# Polar strands, scattered charges: finding grip on an MSCRAMM surface

The target is an MSCRAMM family protein from Bacilli, and the binder is an antibody Fv, made of a VH and a VL chain. The site is awkward. Acidic and basic side chains sit close together, polar backbone is exposed along the strands and loops, and greasy patches are small and scattered. A binder must satisfy the charges and still find something nonpolar to hold.

Every structure and every outcome below was computed, not measured, and any of them could be wrong.

Target: MVELTKENRLTPGGVVLTKIDDQSGEVLQGAVFELQDANGTVLQSGLTTGADGKLAIDGLAPGVYQLVETQAPTGYELDATPIEFEIERSQTAVVELTKENRLTPGGVVLTKIDDQSGEVLQGA

Starting Fv: VH: EVQLQQSGAELVRPGALVKLSCKASGFTLTSRAIHWVKQRPEQGLEWIGRIIPLIGKTIYDPKFQGKASITADTSSNTAYLQLSSLTSEDTAVYYCARLTGKFGEKKFDYWGQGTSVTVSS VL: DIQMTQSPASLSVSVGETVTITCRASENINNRLAWYQQKQGKSPQLLVYAASNLADGVPSRFSGSGSGTQYSLKINSLQSEDFGNYYCQHNYYDPPYTFGGGTKLEIK

The two are predicted to dock like this:
């Protein structure tokens, strides 16, 4: 329970998700996620892992949330299994959470001819 | 310089347990998966399993389930292979190796020097 | 599990000859194949990855080729330092990432 005064506001919460290749452990850019509340209501969409394989979300009120992958990095299989996390009621501090990366094995590597579009996995 | 430094040779009795180490330098253990490979005397190479130290997740060849246990200590930048209920079949050199790459460009680019385990009665 | 069948098991050849080592996968591995050299008493060293990409520092007399289930390592103008054991290995998605049985290359 957080006591609120006129100057006492909830401290913004944050989460960082890291996306990795499940064979090499290297980070993966281009995974797209939705942030949802505990009931599955979409709060934010288009959350994309950057060159460091990470996405970060700040400014979350205390509560239970989930991240759902809506698009895998090019060449990887989508795993839409929700990743649940909680932003705790901290009276004074930004909550930092480290989130396990859920990555499924990738797909077929298209030769580099001229087709740079993501070729969908062909049953790995 | 990237390096995987493995612990020294082991001479052990049947039924014992041994824990081998693989210390990484030149890279952070959490940036890669670490794999373990067995080579019996005068034999080929067998993949044992791997760990992704960032998340602690392991996968093993079914032949090594119950035999091998792979762990990592990210604070010491070290991966471990534990072998239990040792028999003469476990006499081998054990290598750790780093898998590098994304998608189809995967390679084991760096290997440890190997740890010899000898199981004798 | 994907089985890797490597042939020949051994070769005895002279310096300057060209050799080819083959590796067959039990199913399509889509070029997720690497070749390693292992000198006696040493750890394996990467030669080729993704079927045809030479690893850094590997002499151009080595080359990899193949696709689907059939792959080859070719060594042109064999040098005395090339003797040793050679292994193929797949890394096609799901483990185990099995190795071929090996080829012992002996210099006559």
């Amino acid at each position: 329970m957080v006591e609120l005064t006129k100057e006492n506001r909830l401290t913004p919460g944050g989460v960082v998700l890291t996306k990795i290749d499940d064979q090499s452990g290297e980070v993966l850019q281009g995974a797209v996620f939705e942030l949802q509340d505990a009931n599955g209501t979409v709060l934010q969409s288009g959350l994309t892992t950057g060159a460091d394989g990470k996405l970060a979300i700040d400014g979350l009120a205390p509560g239970v949330y989930q991240l759902v992958e809506t698009q895998a990095p090019t060449g990887y299989e989508l795993d839409a299994t929700p990743i649940e996390f909680e932003i705790e009621r901290s009276q004074t501090a930004v909550v930092e959470l480290t989130k396990e990366n859920r990555l499924t094995p990738g797909g077929v590597v298209l030769t580099k001819i001229d087709d740079q579009s993501g070729e969908v996995l062909q049953g790995a | 310089e990237v390096q995987l430094q493995q612990s020294g040779a082991e001479l052990v009795r049947p039924g014992a347990l041994v824990k081998l180490s693989c210390k990484a330098s030149g890279f952070t253990l959490t940036s890669r998966a670490i794999h373990w490979v067995k080579q019996r005397p005068e034999q080929g190479l067998e993949w044992i399993g791997r760990i992704i130290p960032l998340i602690g997740k392991t996968i093993y060849d079914p032949k090594f389930q119950g035999k091998a246990s792979i762990t990592a200590d990210t604070s010491s930048n070290t991966a471990y292979l534990q072998l239990s209920s040792l028999t003469s079949e476990d006499t081998a050199v054990y290598y750790c190796a780093r898998l590098t790459g994304k998608f189809g460009e995967k390679k084991f680019d760096y290997w440890g020097q190997g740890t010899s385990v000898t199981v004798s009665s | 599990d994907i089985q890797m069948t490597q042939s020949p098991a051994s070769l005895s050849v002279s310096v300057g000859e060209t050799v080819t080592i083959t590796c067959r996968a039990s199913e399509n591995i889509n070029n997720r194949l690497a070749w390693y050299q292992q000198k006696q008493g040493k750890s394996p060293q990467l030669l080729v990855y993704a079927a045809s990409n030479l690893a850094d520092g590997v002499p151009s007399r080595f080359s990899g080729s193949g696709s689907g289930t059939q792959y080859s390592l070719k060594i042109n103008s064999l040098q005395s330092e090339d003797f040793g054991n050679y292994y193929c290995q797949h890394n096609y998605y799901d483990p185990p990432y099995t190795f071929g049985g090996g080829t012992k290359l002996e210099i006559k």

Residues are numbered sequentially along each chain. The VH loops faced the target's D21 to E26 stretch, its I20 and E100, and its Y76. The VL loops faced Q23 and the P105 to V108 loop. Each trial altered the best design so far, called the template.

## Trial 1: VL Y97R

This swap, in CDR-L3, was predicted to weaken binding. Y97 had stacked against the target's Q23 and hydrogen-bonded to it. No reliable placement emerged for R97, so its own contacts can't be read. A likely reason is the loss of a flat, neutral ring that suited Q23. The template stayed as it was.

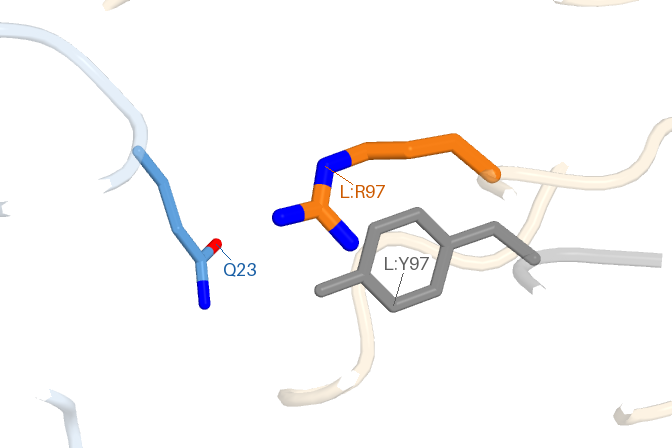
VL Y97R beside the target's Q23, with the old side chain in gray, the new one in orange and the target in blue. Throughout, dashed lines are the polar contacts of just the one model drawn; some don't hold up in repeat predictions, and the text doesn't count them.

## Trial 2: VH F103V

Here the predicted effect was close to neutral. In CDR-H3, F103 had lain against the target's G75 and Y76, with a hydrogen bond from its backbone to Y76. V103 kept all of that and also met the target's L103. One nonpolar side chain replaced another, which probably explains the small effect. The swap was not carried forward.

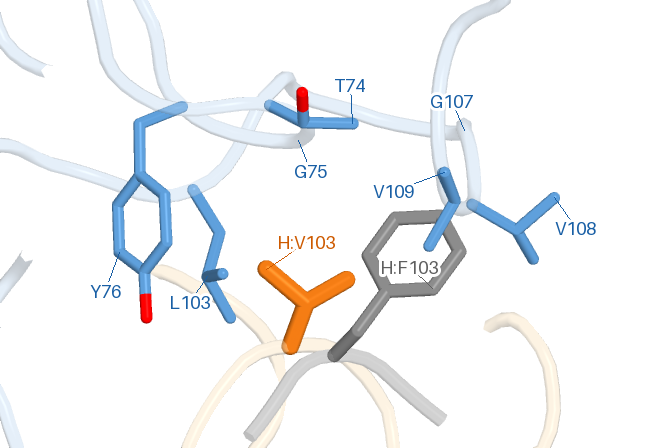
VH F103V near the target's G75, Y76 and L103.

## Trial 3: VH G101N, VH F103L and VL R32Q

Together, these three swaps gave a predicted loss. G101 had offered backbone hydrogen bonds to the target's S24 and E26, F103 had covered G75 and Y76, and VL R32 had rested on V108. None of the new residues was placed reliably, so the contacts can't say which swap did the harm. The template was kept.

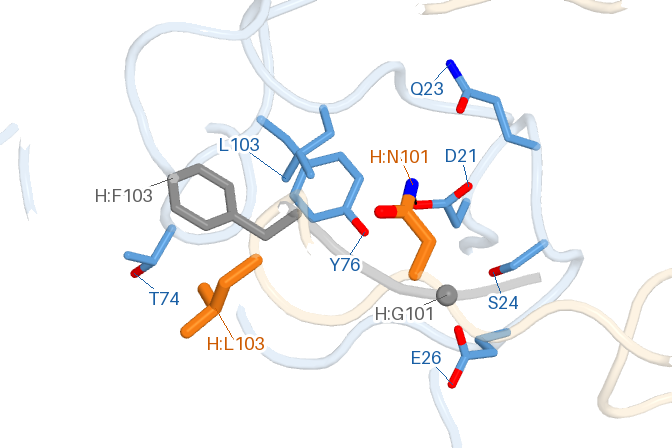
VH G101N and F103L near the target's S24, E26 and Y76.

## Trial 4: VH L54Y, VH T100Y and VL N91K

The combination was expected to be a far weaker binder. L54 had touched the target's I20, T100 had only brushed S24 and E26, and VL N91 had made a backbone hydrogen bond to Q23. The replacements had no dependable positions. All three are bulkier, so crowding is possible, but the blame can't be divided. Nothing was carried forward.

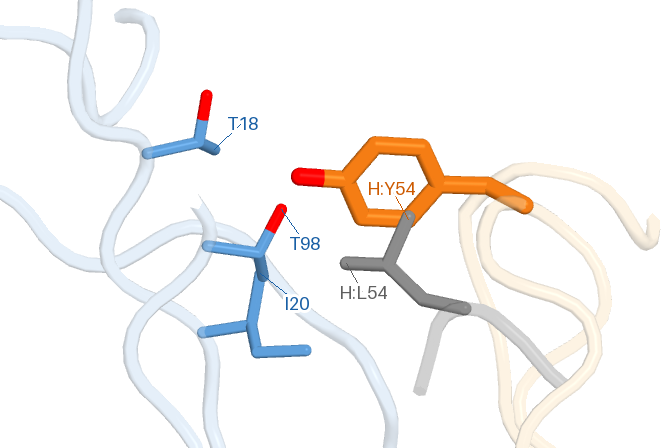
VH L54Y near the target's I20 and T98.

## Trial 5: VH S31G, VL Y92L and VL Y93Q

The modelled interface came out about level with the template's. S31 and Y92 had made only glancing contact, and so did G31 and L92. Y93 had covered the target's P105 and G106, with a backbone hydrogen bond to Q23. Q93 instead lay against R102 and P105, and its side chain bonded to the backbone of L103. Those new contacts may have offset the lost ring. The template did not change.

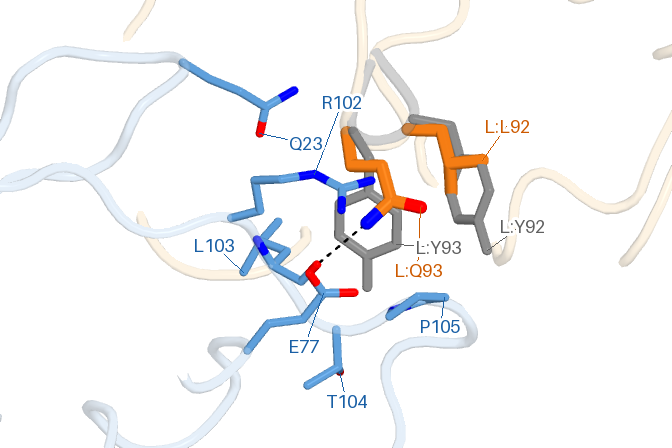
VL Y93Q and Y92L near the target's R102, L103 and P105, with the old binder laid onto the new pose.

## Trial 6: VH R32L

Removing this charge in CDR-H1 made no clear difference to predicted binding. R32 had formed a salt bridge with the target's E26, while L32 kept only the packing. T100 gained a hydrogen bond to E26, but G101 lost one to S24 and K106 lost one to Q23. The salt bridge was perhaps worth little on balance. R32 stayed in the template.

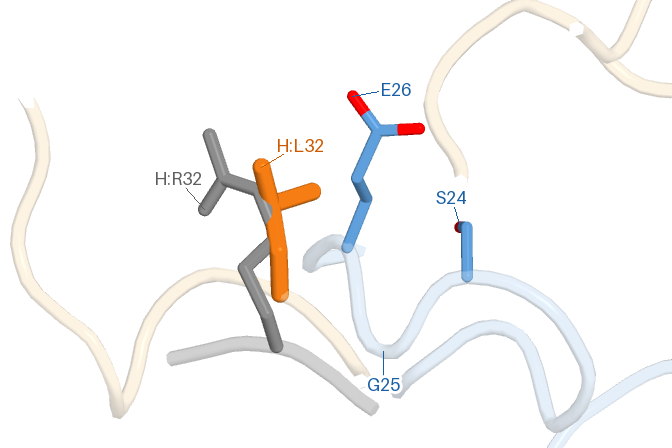
VH R32L beside the target's E26.

## Trial 7: VH F103Y, VH G104A and VL N30W

This trio was predicted to strengthen binding, and all three swaps joined the template. Y103 kept the backbone hydrogen bond to the target's Y76 and now packed on T74, Y76 and L110. A104 made light contact around V108 and V109. VL W30 covered G106 and G107, where N30 had reached nothing steadily. More aromatic and nonpolar contact is the plausible gain, though no single swap can claim it.

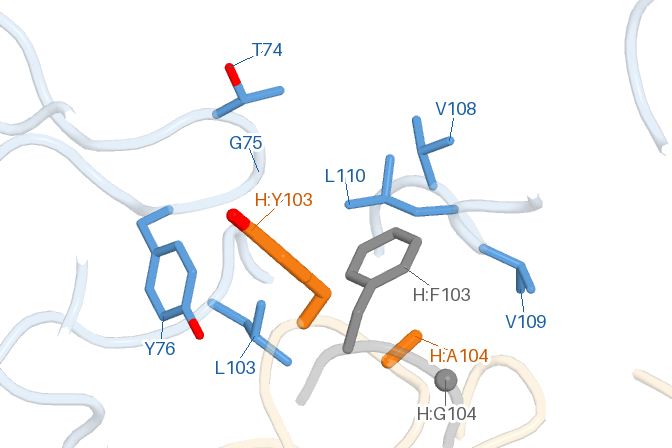
VH F103Y and G104A near the target's T74, Y76 and L110.

## Trial 8: VH A33L

A single swap in CDR-H1 made the design a far stronger predicted binder, and it was carried forward. A33 had packed on the target's S24 and shared a backbone-to-backbone hydrogen bond with it. L33 kept that bond and spread its packing over Q23, S24 and G25, while H35 also came to rest on Q23. Some contacts elsewhere were lost. The larger nonpolar side chain probably filled space that alanine left open.

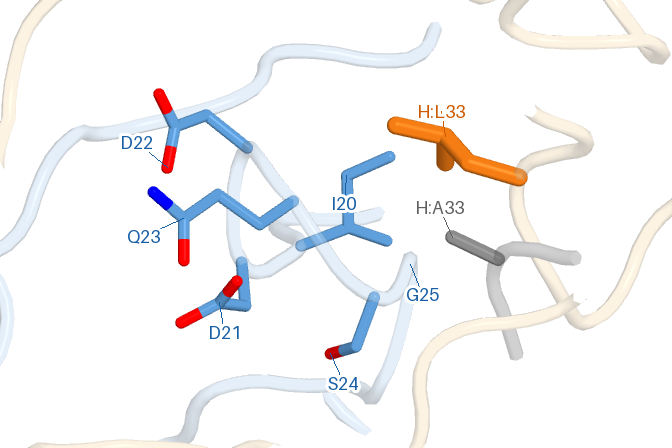
VH A33L against the target's Q23, S24 and G25.

## Trial 9: VH R32I, VH L54I and VL D94N

With these three swaps the modelled interface improved again, and they entered the template. I32 gave up the salt bridge to the target's E26 and barely met S24. I54 packed on T98, which L54 had only grazed. VL N94 kept a hydrogen bond to R102 in place of D94's salt bridge. L33 lost its backbone bond to S24. Firmer packing on T98 may have helped, but the swaps were not separated.

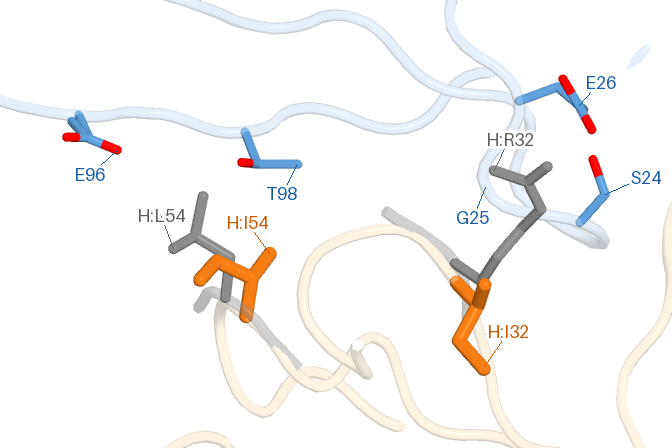
VH R32I and L54I near the target's S24, E26 and T98.

## Trial 10: VL Y93E

The predicted effect was strongly negative. In the new template, Y93 hydrogen-bonded to the target's E77 and packed across E77, R102, T104 and P105. E93 had no trustworthy placement. The swap removed a broad ring and put a negative charge near acidic E77, a likely source of repulsion even with basic R102 close by. Y93 was retained.

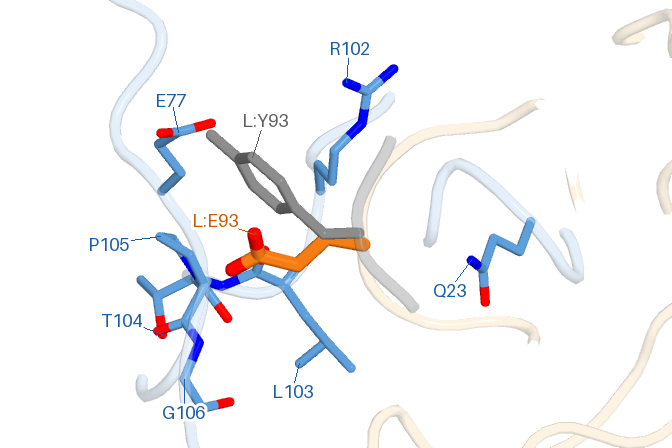
VL Y93E near the target's E77, R102 and P105, with the variant laid onto the earlier design's pose.

## Trial 11: VH L33H, VH I52R and VL Y93T

As a set, these swaps were predicted to weaken binding greatly. H33 gained hydrogen bonds to the target's backbone at D22 and Q23, and R52 gained one at G25. T93 lost the contacts with E77, T104 and P105, and I54 came away from T98. Added hydrogen bonds apparently did not repay the lost nonpolar contact, though the three effects remain tangled. The template stood.

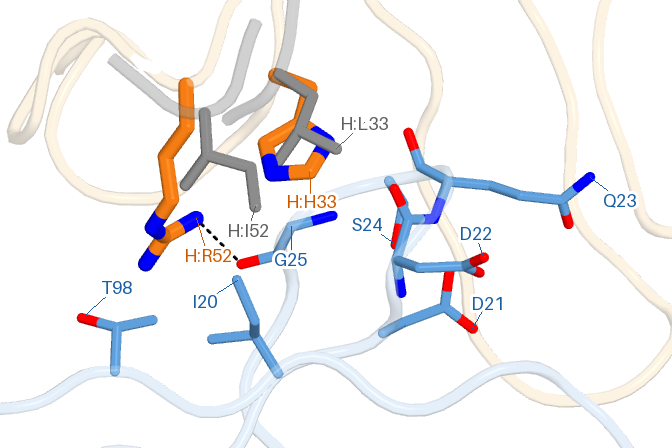
VH L33H and I52R near the target's D22, Q23 and G25.

## Trial 12: VH L33A

Returning this one position to alanine gave a large predicted loss. A33 regained the backbone hydrogen bond with the target's S24 but gave up packing on D22 and Q23. H35 also left Q23, and K106 no longer packed on D21. As the reverse of the earlier A33L swap, this supports the idea that leucine's nonpolar bulk matters here. L33 remained.

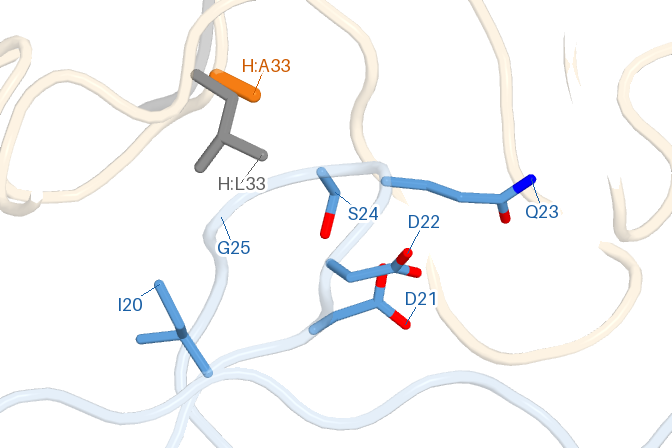
VH L33A near the target's D22, Q23 and S24.

## Trial 13: VH K106Y, VL W30N and VL Y92M

The combined design was expected to bind far more weakly. K106 had paired its positive charge with the target's D21. Y106 kept only a hydrogen bond there. N30 barely touched G107, and M92 left P105 and G106. Losing both a charge pair and aromatic cover is a reasonable explanation, with the shares unknown. None of the swaps was kept.

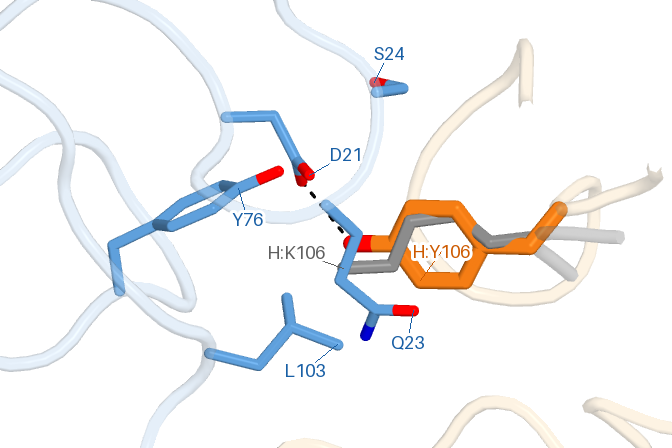
VH K106Y near the target's D21, Q23 and L103.

## Trial 14: VH Y103E

This swap brought a severe predicted loss. Y103 had packed on the target's Y76 and L110, while E103 only skimmed L103. Packing by H35, L99 and K106 elsewhere thinned too. A charged side chain is a poor match for this largely nonpolar patch. Y103 stayed.

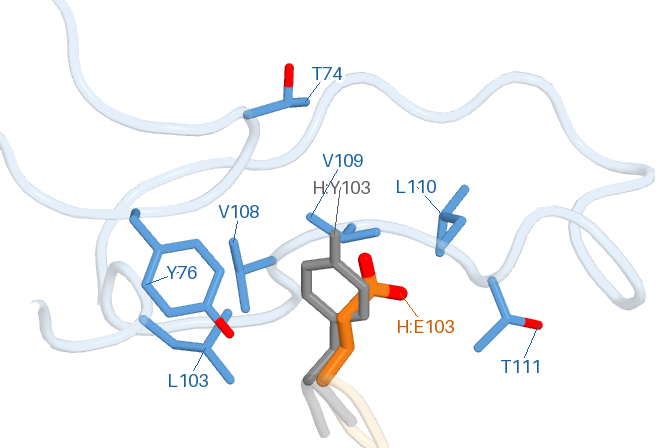
VH Y103E near the target's Y76, L103 and L110.

## Trial 15: VH Y103L

Leucine at the same position was also predicted to be much weaker. It was not placed reliably, so the contacts don't explain the result. Being nonpolar was evidently not enough in this template, and the missing ring may be why. The template was unchanged.

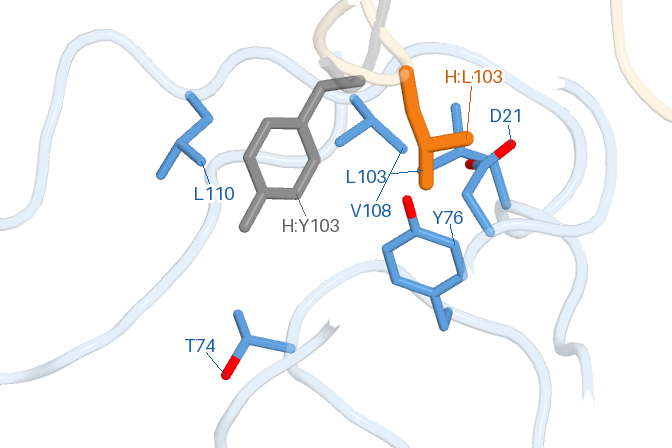
VH Y103L near the target's Y76 and L110, with the variant laid onto the earlier design's pose.

## The final design

The best design overall was the one from trial 9, predicted to bind far more strongly than the starting Fv. It carries R32I, A33L, L54I, F103Y and G104A in VH, and N30W and D94N in VL.

Final Fv: VH: EVQLQQSGAELVRPGALVKLSCKASGFTLTSILIHWVKQRPEQGLEWIGRIIPIIGKTIYDPKFQGKASITADTSSNTAYLQLSSLTSEDTAVYYCARLTGKYAEKKFDYWGQGTSVTVSS VL: DIQMTQSPASLSVSVGETVTITCRASENIWNRLAWYQQKQGKSPQLLVYAASNLADGVPSRFSGSGSGTQYSLKINSLQSEDFGNYYCQHNYYNPPYTFGGGTKLEIK

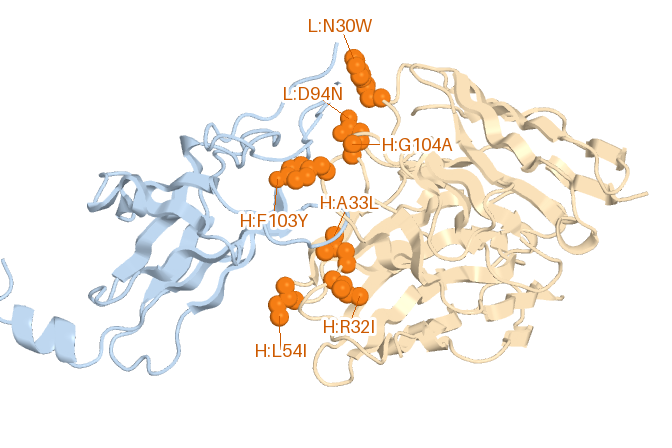
The whole final complex, with the target in pale blue, the binder in pale orange and the side chains that differ from the start as orange spheres.

## What this target wants from a binder

The clearest lesson is at VH 33, which faces the target's D22, Q23 and S24. The predictions favor leucine over alanine, tested in both directions. Histidine fared badly only alongside other swaps, so the case against it is weaker.

At VH 103, against Y76 and L110, they favor tyrosine in the final design, where glutamate and leucine each failed alone. Valine had matched phenylalanine in the starting design, so the demand for a ring may depend on the surroundings.

In VL, an aromatic residue looks best at 93, beside E77, R102 and P105. Glutamate there is the swap to avoid. Glutamine was tolerated in an early combination, and threonine appeared only in a poor one. Tyrosine at VL 97 suits Q23 better than arginine does.

Other preferences are tentative because swaps came together: lysine at VH 106 to meet D21, tryptophan at VL 30 over G106 and G107, and isoleucine at VH 54 against T98. The salt bridge from VH R32 to E26 seems dispensable. Overall, the predictions favor nonpolar and aromatic cover over the small patches, with charge kept for places where an opposite partner is waiting.